Minibinder substitutions against Anaerococcus alkaline shock protein 23

The target was alkaline shock protein 23 from Anaerococcus, or possibly one domain of it. Its binding site centred on a hydrophobic helix with polar loops and strands nearby.

Target sequence: MDRIENKEIQAEYANEVSEYTINDNVIAKIAKKVLTKTDGILELKKNVFSSIADNFTDGENTSGISIDVDDAKNAVVHTKIILEYGKKAQEVFASLDRNIKKEVYSLTGINVQAVKAEIVDVLTKEEYEEKNSKDKEDK

Starting binder, with 85 residues and three helices: SSFRNLSGREQFRISRAQIYKEIEEAKTEAEKDEFMNNMEQFLSWFEQNKGKIKSPETLLFLQMTVALAKELIAEREREKAAKNQ

The predicted pose of the binder on its target:
């Protein structure tokens, strides 16, 4: 009895594993940082709910990015973006895809299986700056 | 003048109008399911962040919005069940 109980206790401790988990929000934050640094992307298209969350988040938010996790450590990143007029969508997307996959894997070990971006509008920088100034005034 | 300075009820009125606008813009079943996912992500965000929200007006606004999202999710589920017959 005591020998069996001690063995079970030792086996229990021998099976202890140090581990951590990564919230989907962390993946979205990393992807957003890549998006904001990507030449040719003016902004992420927000839905009403992510816009609400933005109003009450301390400057960091995941608005405009959606993460689907299908298996442990496999993620799909979804985003809707506004492209800068004059930039080639294929080149902008290729840069985005590569850099999101690289950065997420480097920081978290999570494999981004796919990046799915929808280009919902195209603006010149002048149009974007005019829109952005108006949005700030309305705040 | 800014959204954050409005009462919780006015914030909800504005947000509800935009929610219904985005519902009307979702034409395909896939777009409707994406809108559902956006609502579910919002519910999850609220559960994770509600303890950080100190303003009673903000909490009122968000609770009203959560209630609406739950209702819309339930309505969509009923619609999908009816179509599968």
């Amino acid at each position: 009895m005591d020998r069996i109980e001690n063995k079970e206790i030792q086996a229990e401790y021998a099976n202890e594993v140090s581990e951590y988990t990564i919230n989907d929000n962390v993946i979205a934050k990393i992807a957003k940082k890549v998006l904001t640094k990507t030449d040719g992307i003016l902004e992420l298209k927000k839905n009403v709910f992510s816009s609400i969350a933005d109003n009450f988040t301390d400057g960091e938010n995941t608005s405009g990015i959606s993460i689907d996790v299908d298996d442990a450590k496999n993620a799909v990143v979804h985003t809707k973006i506004i492209l800068e007029y004059g930039k080639k969508a294929q080149e902008v997307f290729a840069s985005l895809d590569r850099n999101i996959k690289k950065e997420v894997y480097s920081l978290t070990g999570i494999n981004v299986q796919a990046v799915k971006a929808e280009i919902v509008d195209v603006l010149t920088k002048e149009e974007y700056e005019e829109k952005n100034s108006k949005d700030k005034e309305d705040k | 003048s800014s959204f954050r300075n409005l009462s919780g009820r006015e914030q909800f009125r504005i947000s509800r109008a935009q929610i219904y606008k985005e519902i009307e813009e979702a034409k395909t079943e896939a777009e409707k399911d994406e809108f559902m996912n956006n609502m579910e992500q919002f519910l999850s965000w609220f559960e994770q962040n509600k303890g950080k929200i100190k303003s009673p007006e903000t909490l009122l606004f968000l609770q009203m919005t959560v209630a609406l999202a739950k209702e819309l999710i339930a309505e969509r589920e009923r619609e999908k069940a009816a179509k599968n017959q």

Initially, the binder covered the target's Val48, Phe49, Ile52, Ala53 and Phe56, and also reached Asn47 and Lys80. All structures and binding effects here were computed, not measured. Substitutions were always in the binder; other residues belong to the target unless marked as the binder's. Each mutant was made from and compared with the reference, the best design up to that point.

1. The first mutant changed phenylalanine 3 to glutamine, phenylalanine 42 to tyrosine and phenylalanine 61 to threonine. These rings had respectively grazed Asn55, met Phe49 and Ile52, and met Ile52 and Phe56. Predicted affinity decreased. No reliable binding arrangement emerged, perhaps because the hydrophobic face had become more polar.

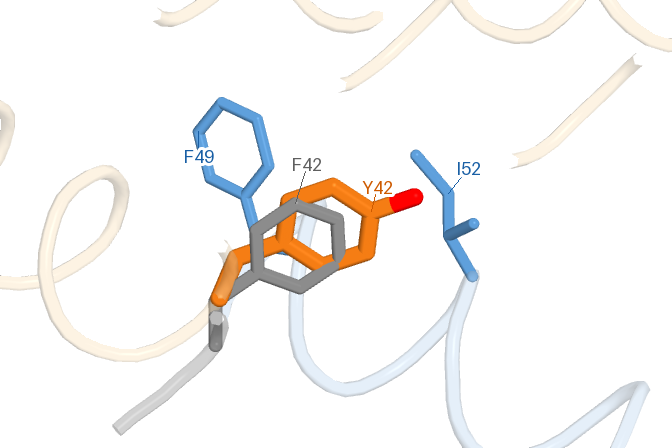
Phenylalanine 42 to tyrosine beside target Phe49 and Ile52, with the old side chain gray, the new one orange and target residues blue. Here and below, any dashes link polar atoms that lie close in one sampled model; the discussion ignores those that don't recur across predictions.

2. Arginine 4 to glutamate, glutamate 34 to lysine and phenylalanine 61 to methionine replaced a faint Asn55 contact, a salt bridge to Lys80 and a ring against Ile52 and Phe56. Computed binding went down. The binder could not be placed with confidence; repulsion from Lys80 may have contributed.

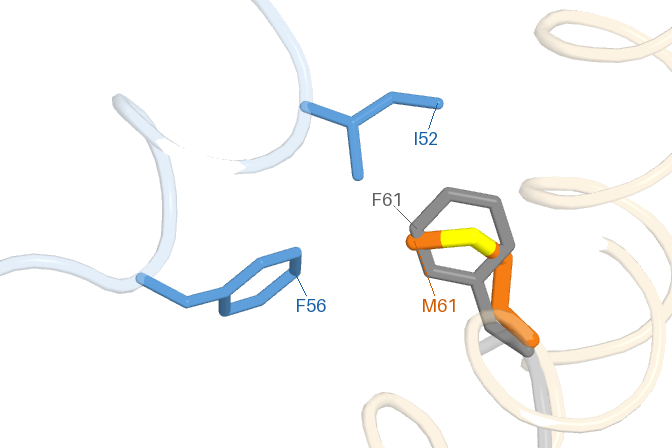
Phenylalanine 61 to methionine, overlaid on the earlier pose, with target Ile52 and Phe56.

3. Asparagine 37 to arginine came with methionine 39 to alanine. The asparagine had lacked a steady partner, while the methionine lay against Phe49. Predicted affinity increased, and this became the reference. The arginine reached Asp68, the alanine kept Phe49, and binder Ser15 and Ala69 gained Ile52 and Phe49 respectively. Complementary charge, closer seating or both may explain the gain.

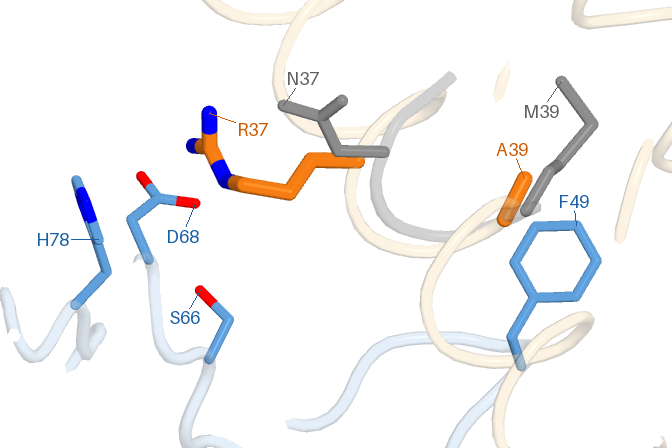
Asparagine 37 to arginine and methionine 39 to alanine, with target Phe49, Ser66, Asp68 and His78.

4. Methionine 36 to lysine, outside the interface, accompanied tryptophan 45 to aspartate and phenylalanine 61 to glycine. Both rings had touched Phe56, plus Ala53 and Ile52 respectively. Computed binding stayed about level, and the reference stood. The glycine lost contact, but the aspartate hydrogen-bonded to Thr62 and binder Phe42 reached Phe56, possibly compensating.

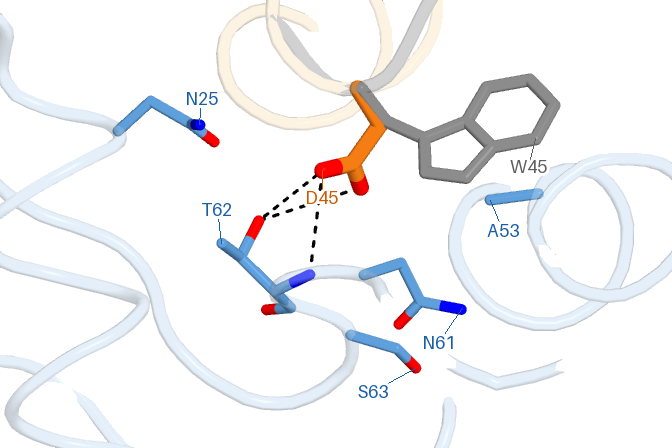
Tryptophan 45 to aspartate, with the old binder overlaid on the new pose, near target Asn25, Ala53 and Thr62.

5. This mutant changed glutamine 18 to alanine, methionine 36 to lysine and glutamate 40 to leucine. Only the glutamine had brushed the target, at Val48. The set was predicted to boost binding and became the reference. The new side chains added no contacts, but binder Arg37 gained Ser66 and His78, and binder Phe3 gained Phe56, suggesting an indirect effect.

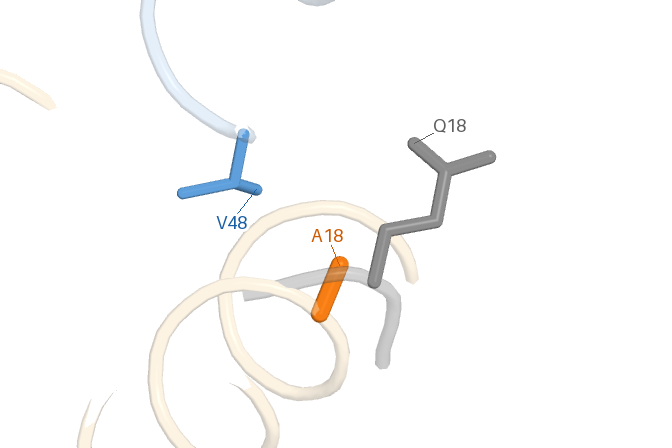
Glutamine 18 to alanine beside target Val48.

6. Glutamine 41 to methionine and tryptophan 45 to aspartate joined alanine 67 to serine, outside the interface. The glutamine had contacted Ser66 and the Ile65 backbone; the tryptophan, Ala53, Phe56 and Thr57. Predicted affinity hardly moved, and nothing was kept. The methionine lay against Ser66 and Ile67, and the aspartate hydrogen-bonded to Asn25 and Thr62. Contacts lost by binder Phe3 and Arg4 may have offset these gains.

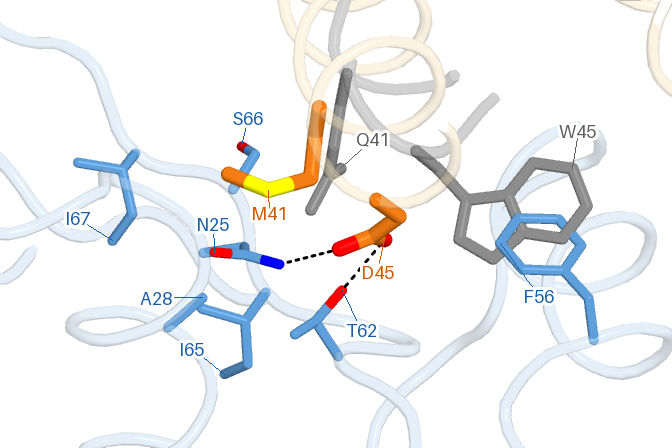
Glutamine 41 to methionine and tryptophan 45 to aspartate, with target Asn25, Thr62, Ser66 and Ile67.

7. Serine 15 to glutamine altered a neighbour of Ile52, and tryptophan 45 to aspartate removed the ring touching Ala53, Phe56 and Thr57. The pair was predicted to destabilize the complex. The glutamine kept Ile52, while the aspartate bonded to Asn25 but not Thr62. Since aspartate had been tolerated in other combinations, crowding by the longer glutamine was a plausible cause.

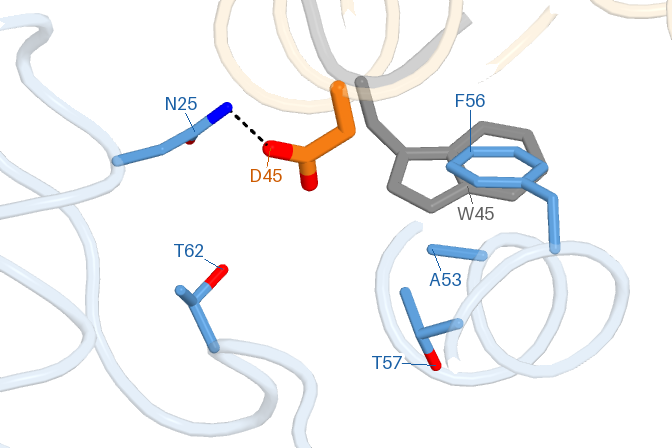
Tryptophan 45 to aspartate near target Asn25, Phe56 and Thr62.

8. The substitutions were phenylalanine 3 to tyrosine (contacting Asn55 and Phe56), glutamate 22 to asparagine (Asn47 and Val48) and phenylalanine 42 to isoleucine (Phe49, Ile52 and Ala53). Computed binding fell. The tyrosine lost Phe56, the asparagine lost Asn47 and a hydrogen bond to the Val48 backbone, and the isoleucine lost Ala53. Thinner coverage of the helix was probably responsible.

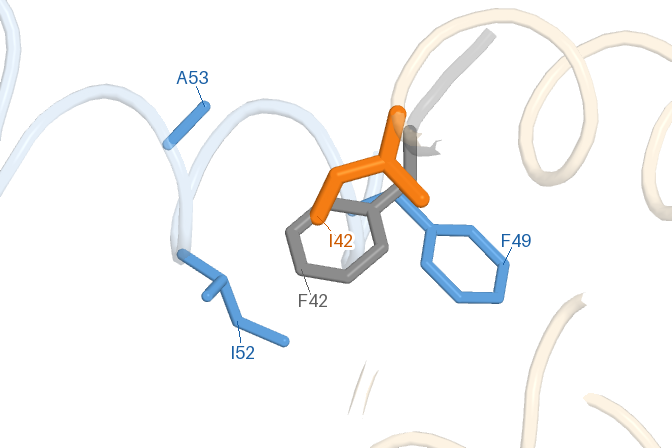
Phenylalanine 42 to isoleucine, with target Phe49, Ile52 and Ala53.

9. Arginine 37 to asparagine replaced a hydrogen-bond partner of Ser66 and His78, and threonine 58 to aspartate altered a Phe56 contact. Predicted affinity dropped. The asparagine only grazed Asp68, apparently too short for the former bonds, while the aspartate set a possibly unfavorable charge against Phe56.

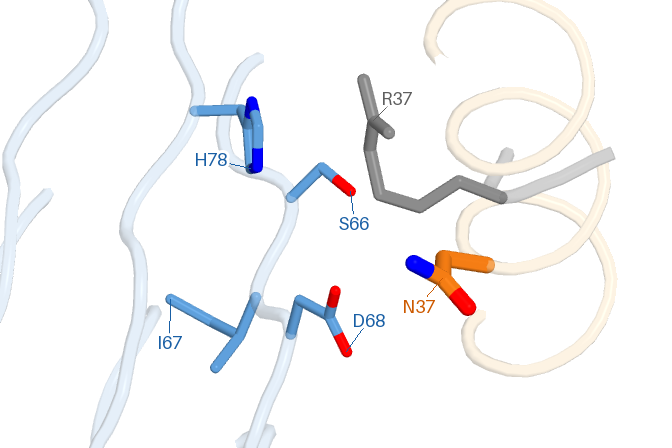
Arginine 37 to asparagine near target Ser66, Asp68 and His78.

10. Alanine 18 to glycine trimmed a residue skimming Val48, and isoleucine 19 to valine shortened one touching Val48, Phe49 and Ile52. Computed binding was essentially unchanged, so the reference remained. The valine lost Ile52 but kept the other partners, which seemed sufficient.

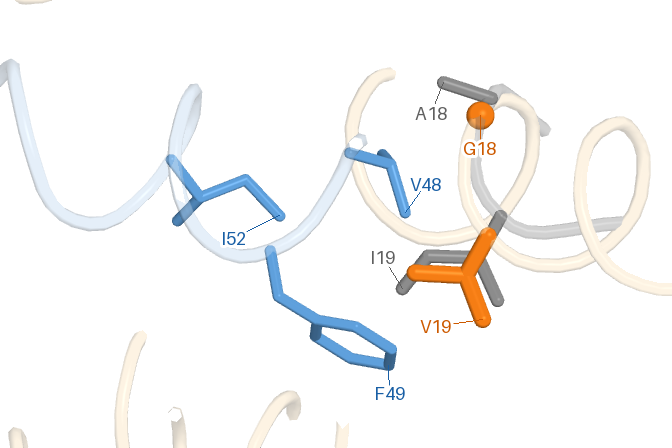
Isoleucine 19 to valine and alanine 18 to glycine, with target Val48, Phe49 and Ile52.

11. Arginine 37 to asparagine (contacting Ser66 and His78) was combined with threonine 58 to asparagine (Phe56) and phenylalanine 61 to glycine (Ile52 and Phe56). Together they were predicted to diminish binding. Binder Asn37 bonded to Asp68, binder Asn58 kept Phe56, and the glycine scarcely reached it. New contacts apparently failed to replace those of the arginine and the ring.

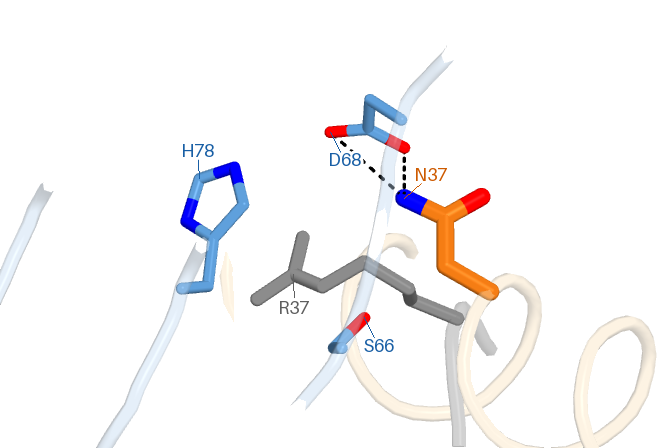
Arginine 37 to asparagine beside target Ser66, Asp68 and His78.

12. This mutant changed isoleucine 19 to leucine (contacting Val48, Phe49 and Ile52), asparagine 38 to aspartate (Asn47) and phenylalanine 42 to tryptophan (Phe49, Ile52 and Ala53). Predicted affinity decreased sharply. Each position kept its partners, so local contacts explained little. Binder Glu22 and Arg37 lost hydrogen bonds to Val48 and Ser66 respectively, hinting that altered bulk or charge disturbed the fit.

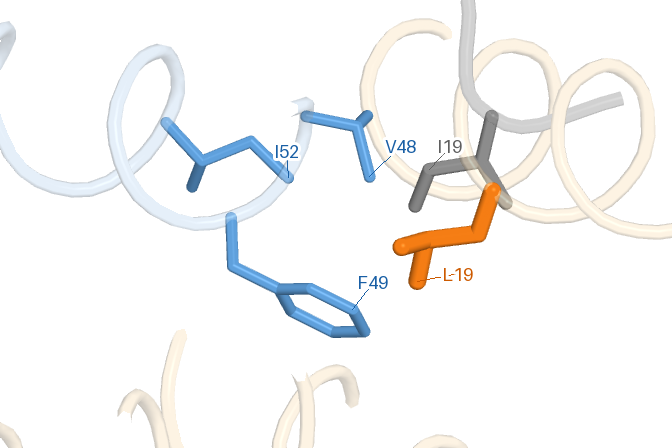
Isoleucine 19 to leucine, with target Val48, Phe49 and Ile52.

13. Glutamine 11 to arginine (grazing Phe56) accompanied asparagine 38 to methionine (contacting Asn47) and glutamine 41 to methionine (Ile65 and Ser66). Computed binding declined. Binder Met38 added Ile65 and Ser66, and binder Met41 reached Asn25. Losing the Ile65 backbone bond, along with packing by binder Phe3 and Ile19, may have outweighed this.

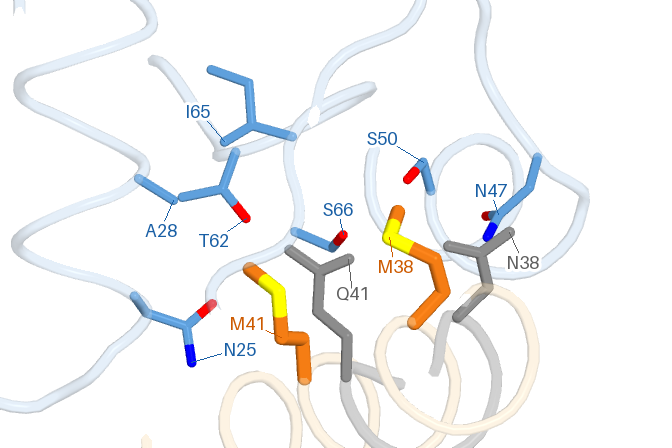
Glutamine 41 to methionine and asparagine 38 to methionine, with target Asn25, Asn47, Ile65 and Ser66.

14. Arginine 4 to lysine (bonded to the Asn55 backbone) joined arginine 37 to asparagine (contacting Ser66 and His78) and threonine 58 to asparagine (Phe56). The complex was predicted to be destabilized. The lysine and binder Asn58 touched Phe56, but binder Asn37 had no steady partner, again suggesting that this position needed arginine's reach.

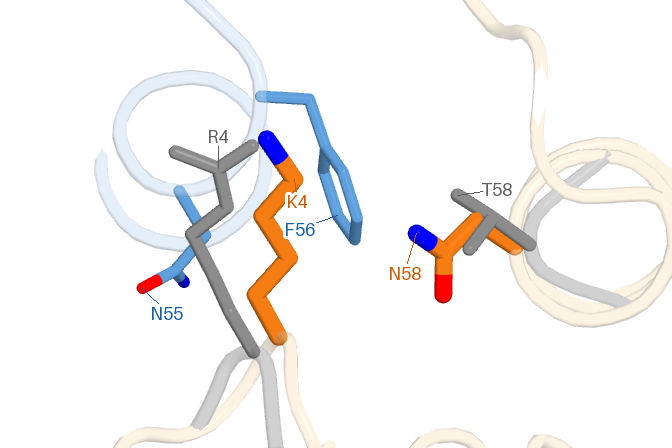
Arginine 4 to lysine and threonine 58 to asparagine, with the old binder overlaid on the new pose, near target Asn55 and Phe56.

15. Glutamine 41 to methionine (contacting Ile65 and Ser66), serine 44 to glycine (no steady partner) and tryptophan 45 to aspartate (Ala53, Phe56 and Thr57) all lay in the binder's second helix. Predicted affinity increased greatly, making this the reference. The methionine nestled among Asn25, Thr62, Ser66 and Ile67, its backbone bonding to Asn25. The aspartate hydrogen-bonded to Asn25 and Thr62, while binder Phe42 and Asn49 took up Phe56. Mutant 6 shared the methionine and aspartate without benefit, so glycine may have allowed a closer approach, although that mutant also differed at binder position 67.

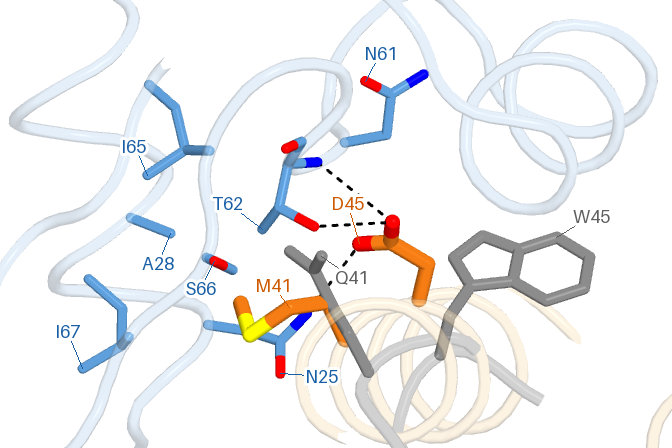
Glutamine 41 to methionine and tryptophan 45 to aspartate, with target Asn25, Asn61, Thr62 and Ile67.

16. The substitutions were isoleucine 19 to methionine (contacting Val48 and Phe49), asparagine 49 to aspartate (Phe56 and Thr57) and leucine 62 to proline (Phe56). Computed binding went down steeply. No dependable complex was modelled. Proline may have disrupted the binder's third helix, and charge beside Phe56 may also have hurt.

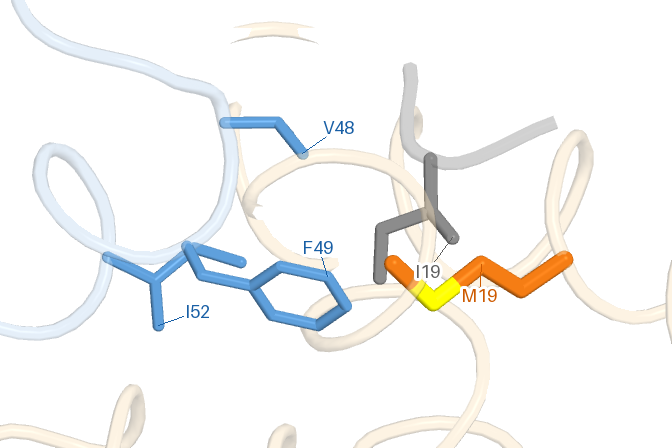
Isoleucine 19 to methionine, overlaid on the earlier pose, with target Val48, Phe49 and Ile52.

17. Alanine 18 to isoleucine (skimming Val48) came with glutamine 48 to histidine (brushing Asn23, Asn25, Val26 and Lys29) and phenylalanine 61 to isoleucine (contacting Ile52). They were predicted to diminish binding greatly. Binder Ile61 lost contact, while binder Ile18 pressed against Val48, whose backbone bond to binder Glu22 disappeared. Crowding there or lost packing could explain the decline.

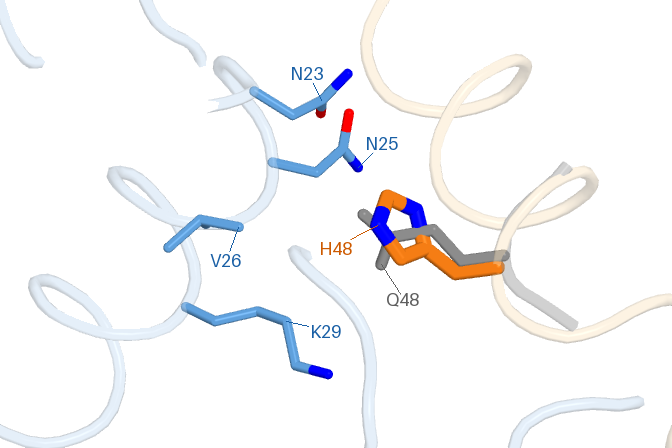
Glutamine 48 to histidine near target Asn23, Asn25, Val26 and Lys29.

Mutant 15 was the best design overall, with far higher predicted affinity than the start and a confidently modelled interface. It carried the substitutions of mutants 3, 5 and 15.

Final sequence: SSFRNLSGREQFRISRAAIYKEIEEAKTEAEKDEFKRNALMFLGDFEQNKGKIKSPETLLFLQMTVALAKELIAEREREKAAKNQ

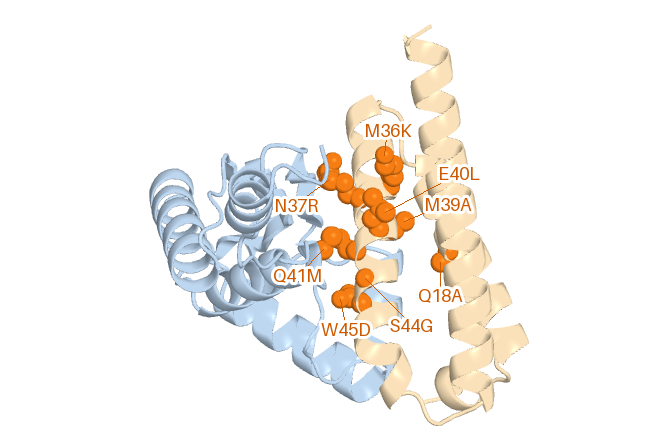
The final complex, with the target pale blue, the binder pale orange and side chains differing from the start as orange spheres.

The predictions favored hydrophobic cover for the target's Val48, Phe49, Ile52 and Phe56, supplied by binder Ile19 (valine was tolerated), Phe35, Phe42, Phe46, Phe61 and Leu62, with small alanines at binder positions 18 and 39. Around this patch they favored binder Glu22 at the Val48 backbone, binder Glu34 opposite Lys80, and the long binder Arg37 reaching Ser66, Asp68 and His78. The largest predicted gain came from binder Met41, Gly44 and Asp45 together: a flexible packing group, a minimal residue and a hydrogen-bond acceptor facing Asn25 and Thr62. Although tested only in combinations, the disfavored binder changes included shortening Arg37, replacing Phe42, reversing the charge of Glu34, enlarging positions 15 or 18, and placing proline in the third helix.